The target is the toxin YoeB from Candidatus Uhrbacteria: MPVTIWYAPEFKRDYKKLPDEVKEALKARGLLFQGHPFHPLLKTHKLAGALDGVFAFTVDFRHRVLFRFMGKDVVMLLRVGDHSVYRRR

The starting binder is a nanobody: QVQLQESGGGLVQPGGSLRLSCAASGFTFGSYSMYWVRQAPEKGLEWVSTINEGGDDTYYKDSVKGRFTVSRDNAKNTLYLQMNSLKPEDAAQYYCAKSAGATFNLSGSNEDLVYRGQGTQVTVSS

Structure prediction before any mutation:
């Protein structure tokens, strides 16, 4: 079952600031994520510490999406960006 | 075809309680996860809680966890939200919602993701 995806306001703001090539990569990876959240190409993994309960998946070699589950088939996309996204910026 | 009717909102003091109800029709209620969402003035639609088909798995946004309880009665096609220890930031129009099955779309809005009813207003004032 494909997941239902919600977008946090911060995620939408992050997305608007991305370079066009990263936006295109995210469109492709988002479709893959929706069908298979743990597909090997996404390298989806659970985070720890201050980000406990948050997961990340890979957009490209520099960019990640942070997300949280809101149900078994429901996720909230929280942030997208380079390594600074792990520092909440 | 999907019909959702929220009720039970009102005016309450901080620390008070309200119980919201949602009557559902036009679909097989017991086959779907259900959601509570809310919208404050000049803000977007915000997810509050999720409950699975059988009612045994529940999920909450962090700021309401421990204060709100979602439940359902599949025999009555009814979804509930018990809200305790209400705070001013909880004031909003509350909606019960069902997934619309939308495909991933970065140009879309959260409103396109769900069917919802007319909502019921929760107001918290001192």

Numbering runs sequentially along each chain, not by an antibody scheme. The binder's framework and CDR2 cover the target's strand residue Trp6 and its loop from Met70 to Lys72, while CDR3 reaches across to the helices carrying Phe11, Tyr15 and Gln34. All structures and binding outcomes here are computed, not measured. Each round mutates the best design so far, called the parent sequence.

Round 1 makes G101K at a CDR3 glycine with no steady target contact. Should we expect a gain of binding?

Prediction: No, it loses binding. The variant has no reliable pose, and the contacts do not explain why.

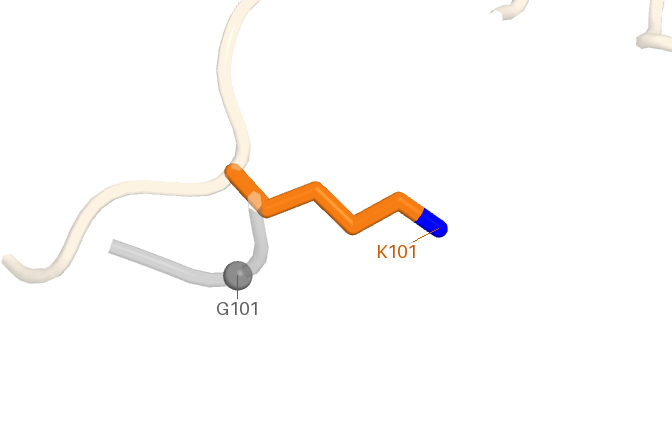
G101K, with no target residue near enough to draw; close-ups show old side chains in gray, new ones in orange and target residues in blue. In every panel, a dashed line is a polar contact in that particular model; the text follows the consensus of the predictions, so the two can differ.

Round 2 tries L106F in CDR3, where leucine rests against the target's Phe11, Tyr15 and Leu26. A colleague expects poorer binding than the parent sequence. Do you agree?

Prediction: Yes, binding is poorer. No convincing complex forms, perhaps because the rigid ring is too bulky for this space between helices.

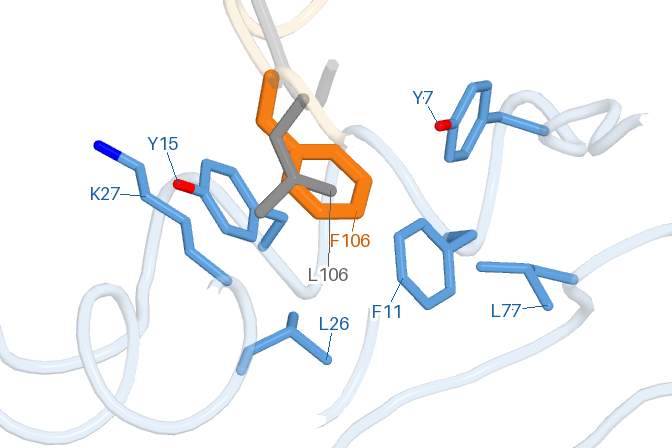
L106F among target residues Phe11, Tyr15 and Leu26.

Round 3 brings N110Y. This CDR3 asparagine lies against the target's Trp6 and hydrogen-bonds to the backbone of Tyr7. Is the variant modelled as a stronger binder?

Prediction: No, weaker. Its placement is uncertain, and tyrosine is probably too long to reproduce that backbone bond.

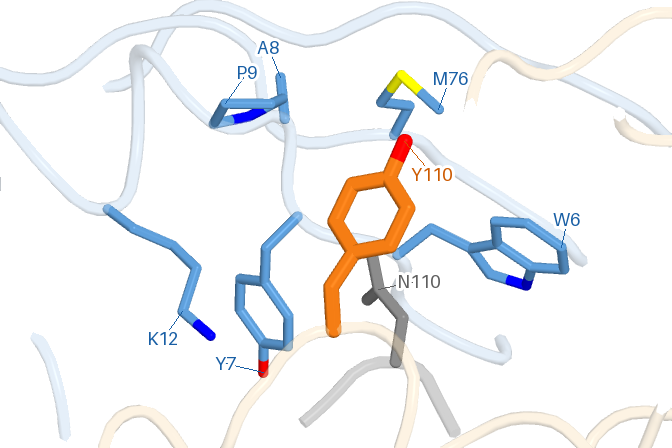
N110Y near the target's Trp6, Tyr7 and Pro9.

Round 4 combines F104Q, S109D and N110I in CDR3. Phe104 nestles among the target's Ile5, Tyr7, Lys27, Gly30, Leu31 and Gln34. Ser109 grazes target Lys12, and Asn110 holds target Trp6 and Tyr7. Is predicted binding weaker or stronger?

Prediction: Weaker. No dependable pose emerges. Losing the aromatic ring or the asparagine's hydrogen bond could each hurt, but their effects cannot be separated.

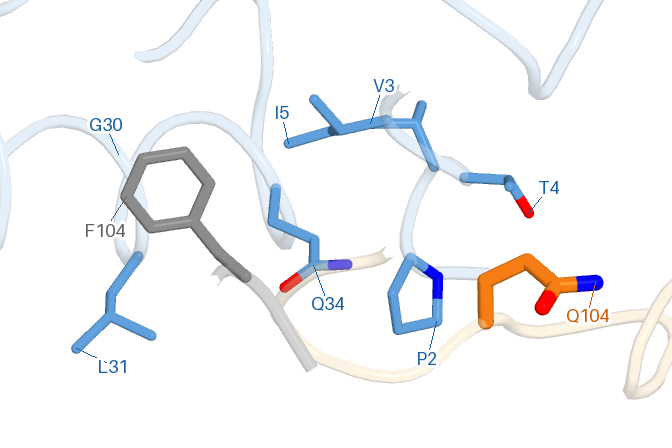
F104Q, with the variant laid onto the earlier design's pose, near target Ile5, Leu31 and Gln34.

Round 5 makes L113F at a CDR3 leucine that leans on the target's Trp6. Should it count as a predicted gain of binding?

Prediction: No, it loses binding. The binder finds no clear position. Several of its side chains already surround Trp6, so a ring may crowd them.

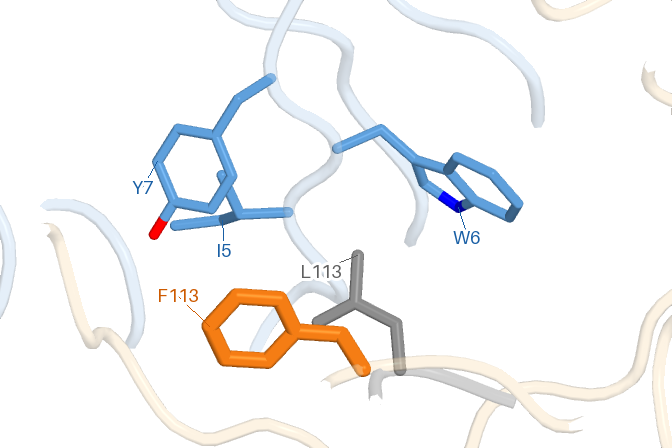
L113F beside target residues Ile5, Trp6 and Tyr7.

Round 6 tries S99D, replacing a CDR3 serine that hydrogen-bonds to the target's Thr4. Is my colleague justified in expecting poorer binding?

Prediction: Yes, binding weakens. The complex is no longer modelled reliably, possibly because aspartate brings an unpaired charge into a partly buried spot.

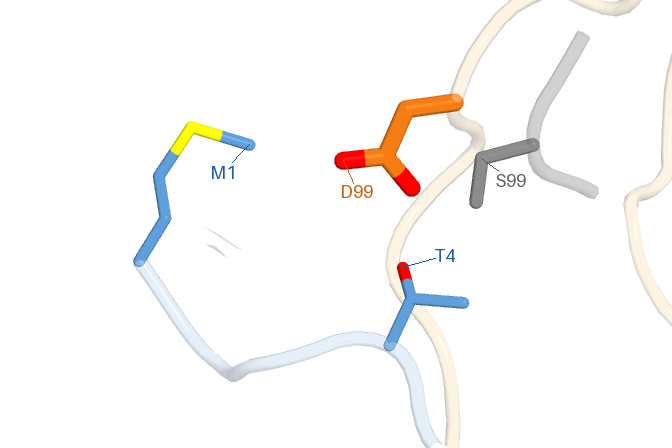
S99D with the target's Met1 and Thr4.

Round 7, N110A, shortens the side chain that meets the target's Trp6 and the Tyr7 backbone. Would you predict a stronger binder than the parent sequence?

Prediction: No, weaker. The pose is unresolved. Alanine is unlikely to clash, which suggests that the asparagine's own contacts matter.

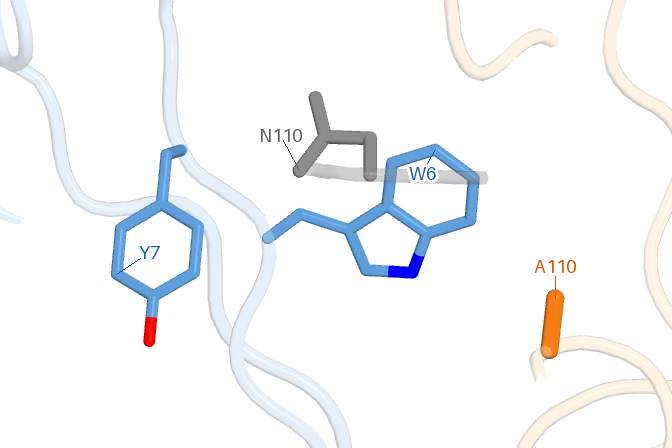
N110A, superimposed on the earlier design's pose, beside target Trp6 and Tyr7.

Round 8 joins A100K, G101K and S107N, at CDR3 positions that lack steady target contacts. Weaker or stronger, as modelled?

Prediction: Stronger, and all three mutations enter the parent sequence. Lys100 just brushes the target's Thr4, Asn107 grazes its Lys12, and Lys101 finds no steady partner. Binder Leu45 leaves target Trp6, and binder Ser99 loses its bond to Thr4. These contacts do not explain the gain. Since G101K alone fares worse, one or both companions presumably matter, perhaps through loop shape.

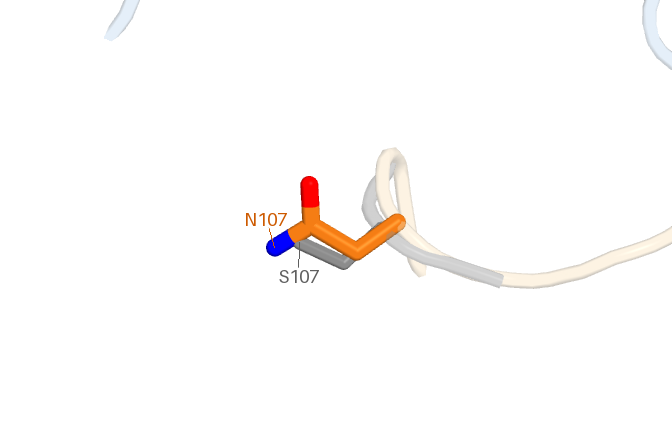
S107N, with no target residue close enough to be drawn.

Round 9 makes Y59W in CDR2, where tyrosine covers the target's Met70 and Gly71. Should we expect it to gain binding?

Prediction: Yes, it gains binding and is carried forward. Trp59 keeps those contacts and reaches target Lys72, while binder Leu45 returns to Trp6. The broader ring probably covers this loop more fully.

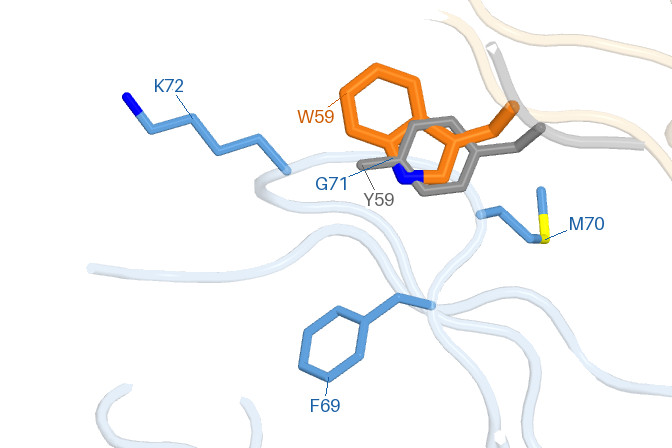
Y59W against the target's Met70, Gly71 and Lys72.

Round 10 tries L106E. Leu106 now touches the target's Phe11, Tyr15, Leu26 and Lys27, and its backbone hydrogen-bonds to Lys12. My colleague predicts poorer binding. What is your opinion?

Prediction: Binding is indeed poorer. Glu106 hydrogen-bonds to Tyr15 and lies against it and Lys27, but gives up Phe11, Leu26 and the Lys12 bond. Binder Leu113 also shifts from target Trp6 to Tyr7. The new polar contact seems not to repay the cost of putting a charge in a greasy pocket.

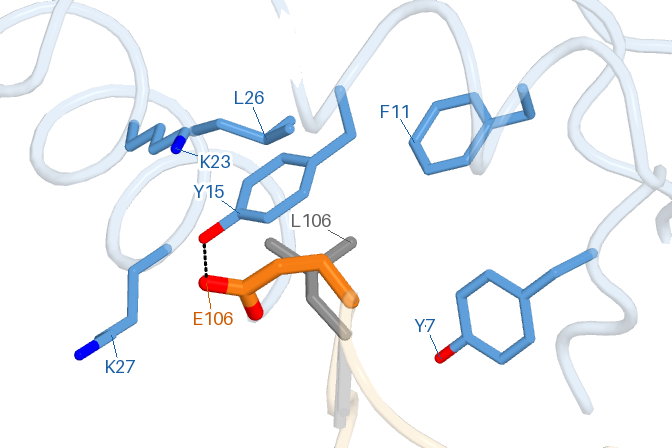
L106E among target residues Phe11, Tyr15, Leu26 and Lys27.

Round 11 brings T50W to CDR2, where threonine hydrogen-bonds to the backbone of the target's Met70. Is the variant expected to bind more strongly?

Prediction: No, more weakly. Trp50 settles on target Met70 and Gly71, and binder Tyr35 now bonds to the Met70 backbone instead. Despite some other added contacts, binder Trp59 loses Gly71 and Lys72, and binder Val37 loses Trp6. Trp50 and Trp59 may be competing for the same surface.

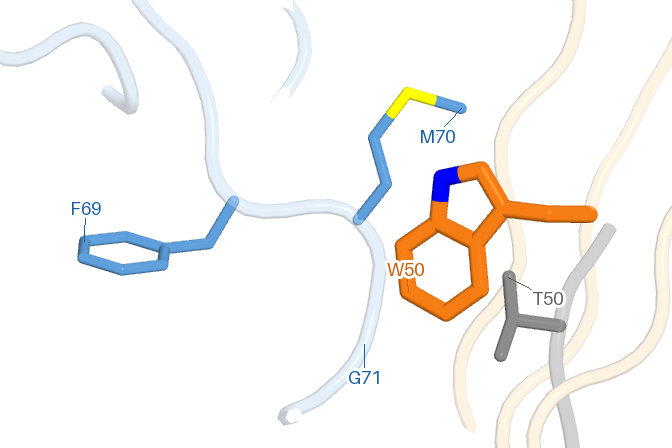
T50W beside the target's Phe69, Met70 and Gly71.

Round 12 makes S99I, at a serine that by now only skims the target's Thr4. Do you predict weaker or stronger binding?

Prediction: Far stronger, and this becomes the parent sequence. Ile99 fits against the target's Thr4, Trp6 and Val74, while binder Trp47 adds contacts with target Arg68 and Met76. A branched hydrophobic side chain likely fills a gap over these strands, a setting that would also account for aspartate's poor showing.

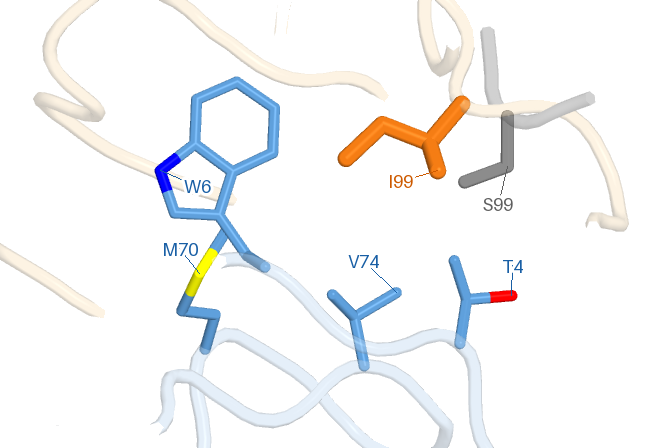
S99I with target residues Thr4, Trp6, Met70 and Val74.

Round 13 tries K101Y, where the lysine now makes a glancing contact with the target's Thr4. Is this a gain-of-binding variant in the models?

Prediction: No, binding is about the same, so Lys101 stays. Tyr101 lies against target Val3 and Gln34 and hydrogen-bonds to the latter. Contacts at the rim may do little more than replace those with water.

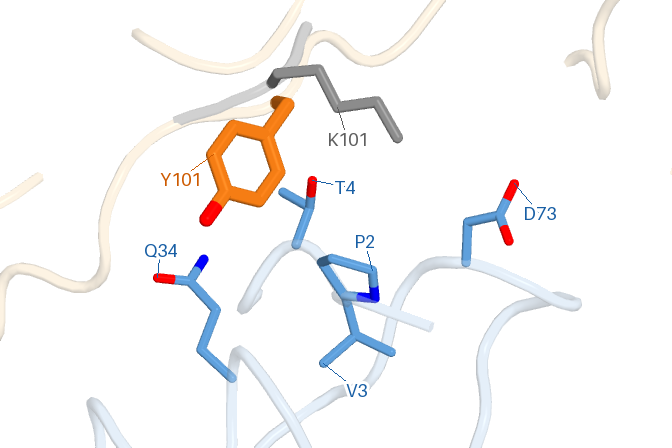
K101Y near the target's Val3, Thr4 and Gln34.

Round 14, L106V, trims the leucine held by the target's Phe11, Tyr15, Leu26 and Lys27. Does it bind more poorly, as my colleague predicts?

Prediction: No, binding is comparable, and the parent sequence keeps leucine. Val106 retains Phe11, Tyr15 and the backbone bond to target Lys12, but not Leu26 or Lys27. Binder Phe104 picks up Leu26 while no longer packing against Leu31 and Gln34. The pocket apparently accepts a smaller aliphatic residue as its neighbour adjusts.

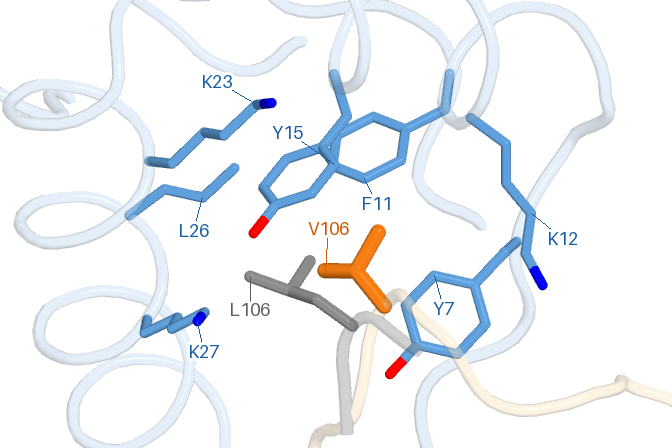
L106V among target residues Phe11, Lys12, Tyr15 and Leu26.

Round 15 makes G108E at a CDR3 glycine whose backbone hydrogen-bonds to the target's Lys12. Would you expect a stronger binder?

Prediction: No, weaker. Glu108 keeps that bond but forms no salt bridge. Binder Ala102 gains target Thr4, but Ile99 loses target Trp6 and Val74, and Phe104 loses target Tyr7. Glycine may permit a loop shape that seats these anchors.

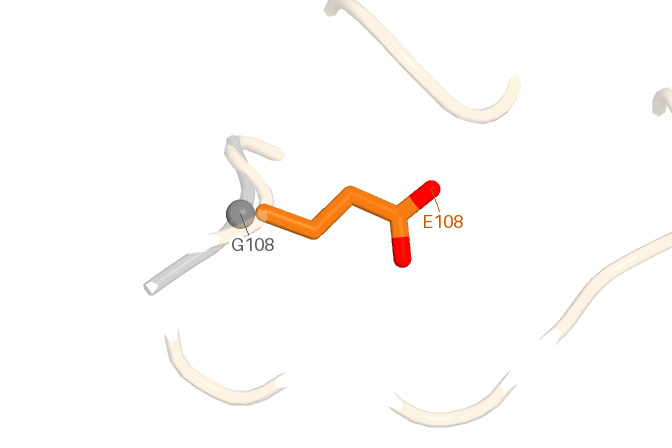
G108E, with no target residue within drawing distance.

Round 16 tries N110H, again at the asparagine touching the target's Trp6 and the Tyr7 backbone. Is modelled binding weaker or stronger?

Prediction: Far weaker. No trustworthy pose remains. Histidine can form hydrogen bonds, but its ring probably cannot match the small amide's geometry.

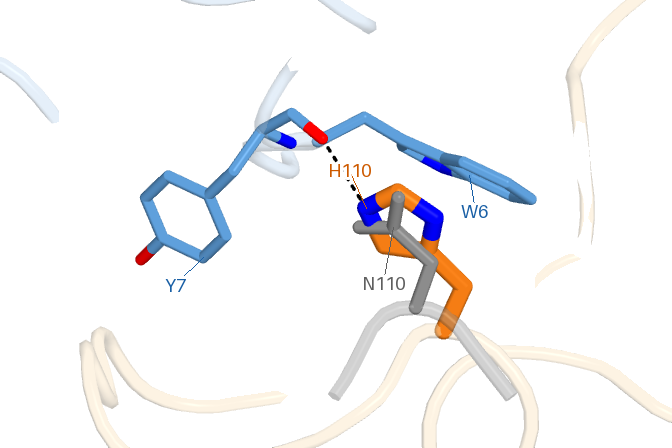
N110H beside the target's Trp6 and Tyr7.

Round 17, N110Q, adds one carbon to that same side chain, whose amide bonds to the target's Tyr7 backbone. Is it predicted to outbind the parent sequence?

Prediction: No, it loses a great deal of binding. Gln110 keeps the bond and rests on Trp6 and Tyr7, and binder Leu106 gains Tyr7. However, binder Trp47 loses target Arg68, Ile99 loses target Val74, and Leu106 loses its bond to target Lys12. The extra length may push the surrounding interface out of place.

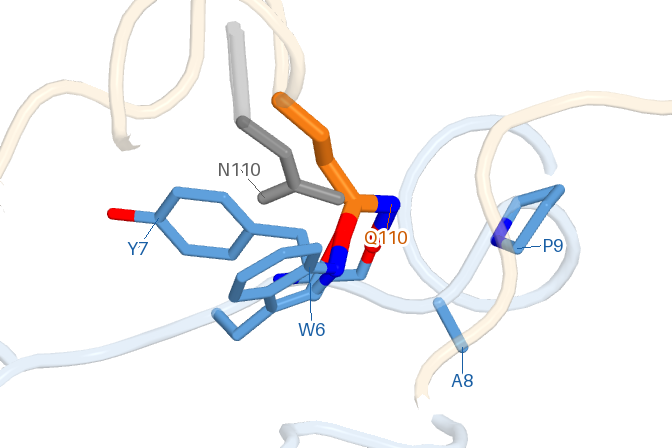
N110Q with target residues Trp6, Tyr7, Ala8 and Pro9.

Round 18 combines I99D, F104R and L106F. Ile99 covers the target's Thr4, Trp6 and Val74, Phe104 sits between its Ile5 strand and Gln34 helix, and Leu106 occupies the pocket by its Phe11 and Tyr15. My colleague expects poorer binding. Would you agree?

Prediction: Yes, far poorer. The binder cannot be placed with any certainty. Charges at hydrophobic sites and extra bulk at 106 could all contribute, and no single mutation can take the blame.

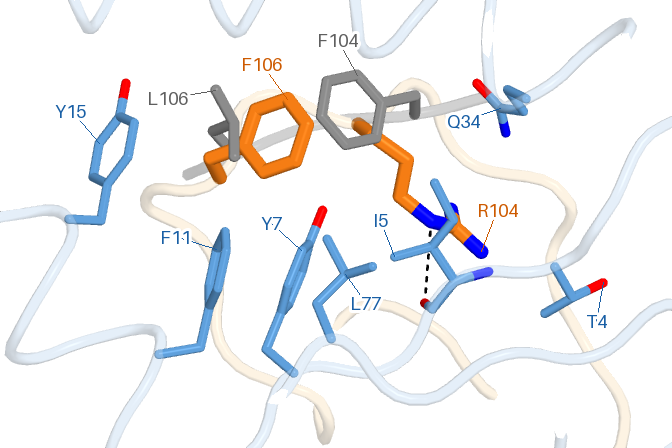
L106F and F104R near the target's Ile5, Tyr7, Phe11, Tyr15 and Gln34.

The best design carries Y59W, S99I, A100K, G101K and S107N, and is predicted to bind far better than the start: QVQLQESGGGLVQPGGSLRLSCAASGFTFGSYSMYWVRQAPEKGLEWVSTINEGGDDTWYKDSVKGRFTVSRDNAKNTLYLQMNSLKPEDAAQYYCAKIKKATFNLNGSNEDLVYRGQGTQVTVSS

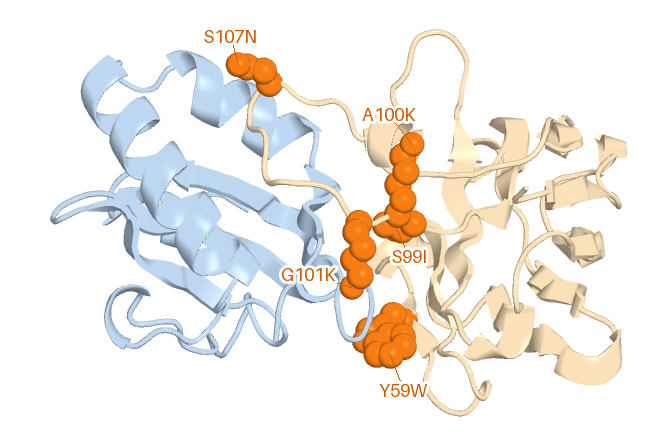
The final complex, with the target pale blue, the binder pale orange and side chains that differ from the start as orange spheres.

The predictions favor a binder that covers the target's Trp6 and its neighbouring strands with closely fitting hydrophobic side chains. Isoleucine at binder position 99 gives the largest gain, alongside Val37, Leu45, Trp47, Leu113 and Val114. Against the target's helices, they favor keeping the aromatic Phe104 and an aliphatic residue at 106, either leucine or valine.

At the target's Met70 loop, they favor a broad ring at binder position 59 beside the small Thr50. Nearby in the final model, binder Glu53 and Asp62 form salt bridges with target Lys72 and Arg68, though neither is tested by mutation. In CDR3, Gly108 is worth keeping, and Asn110 outperforms every replacement tried. Lys100, Lys101 and Asn107 are supported only as a group.

The changes predicted to cost binding, and so best avoided, are acidic residues at 99, 106 or 108, bulky rings at 50, 106 or 113, and even a conservative replacement of Asn110.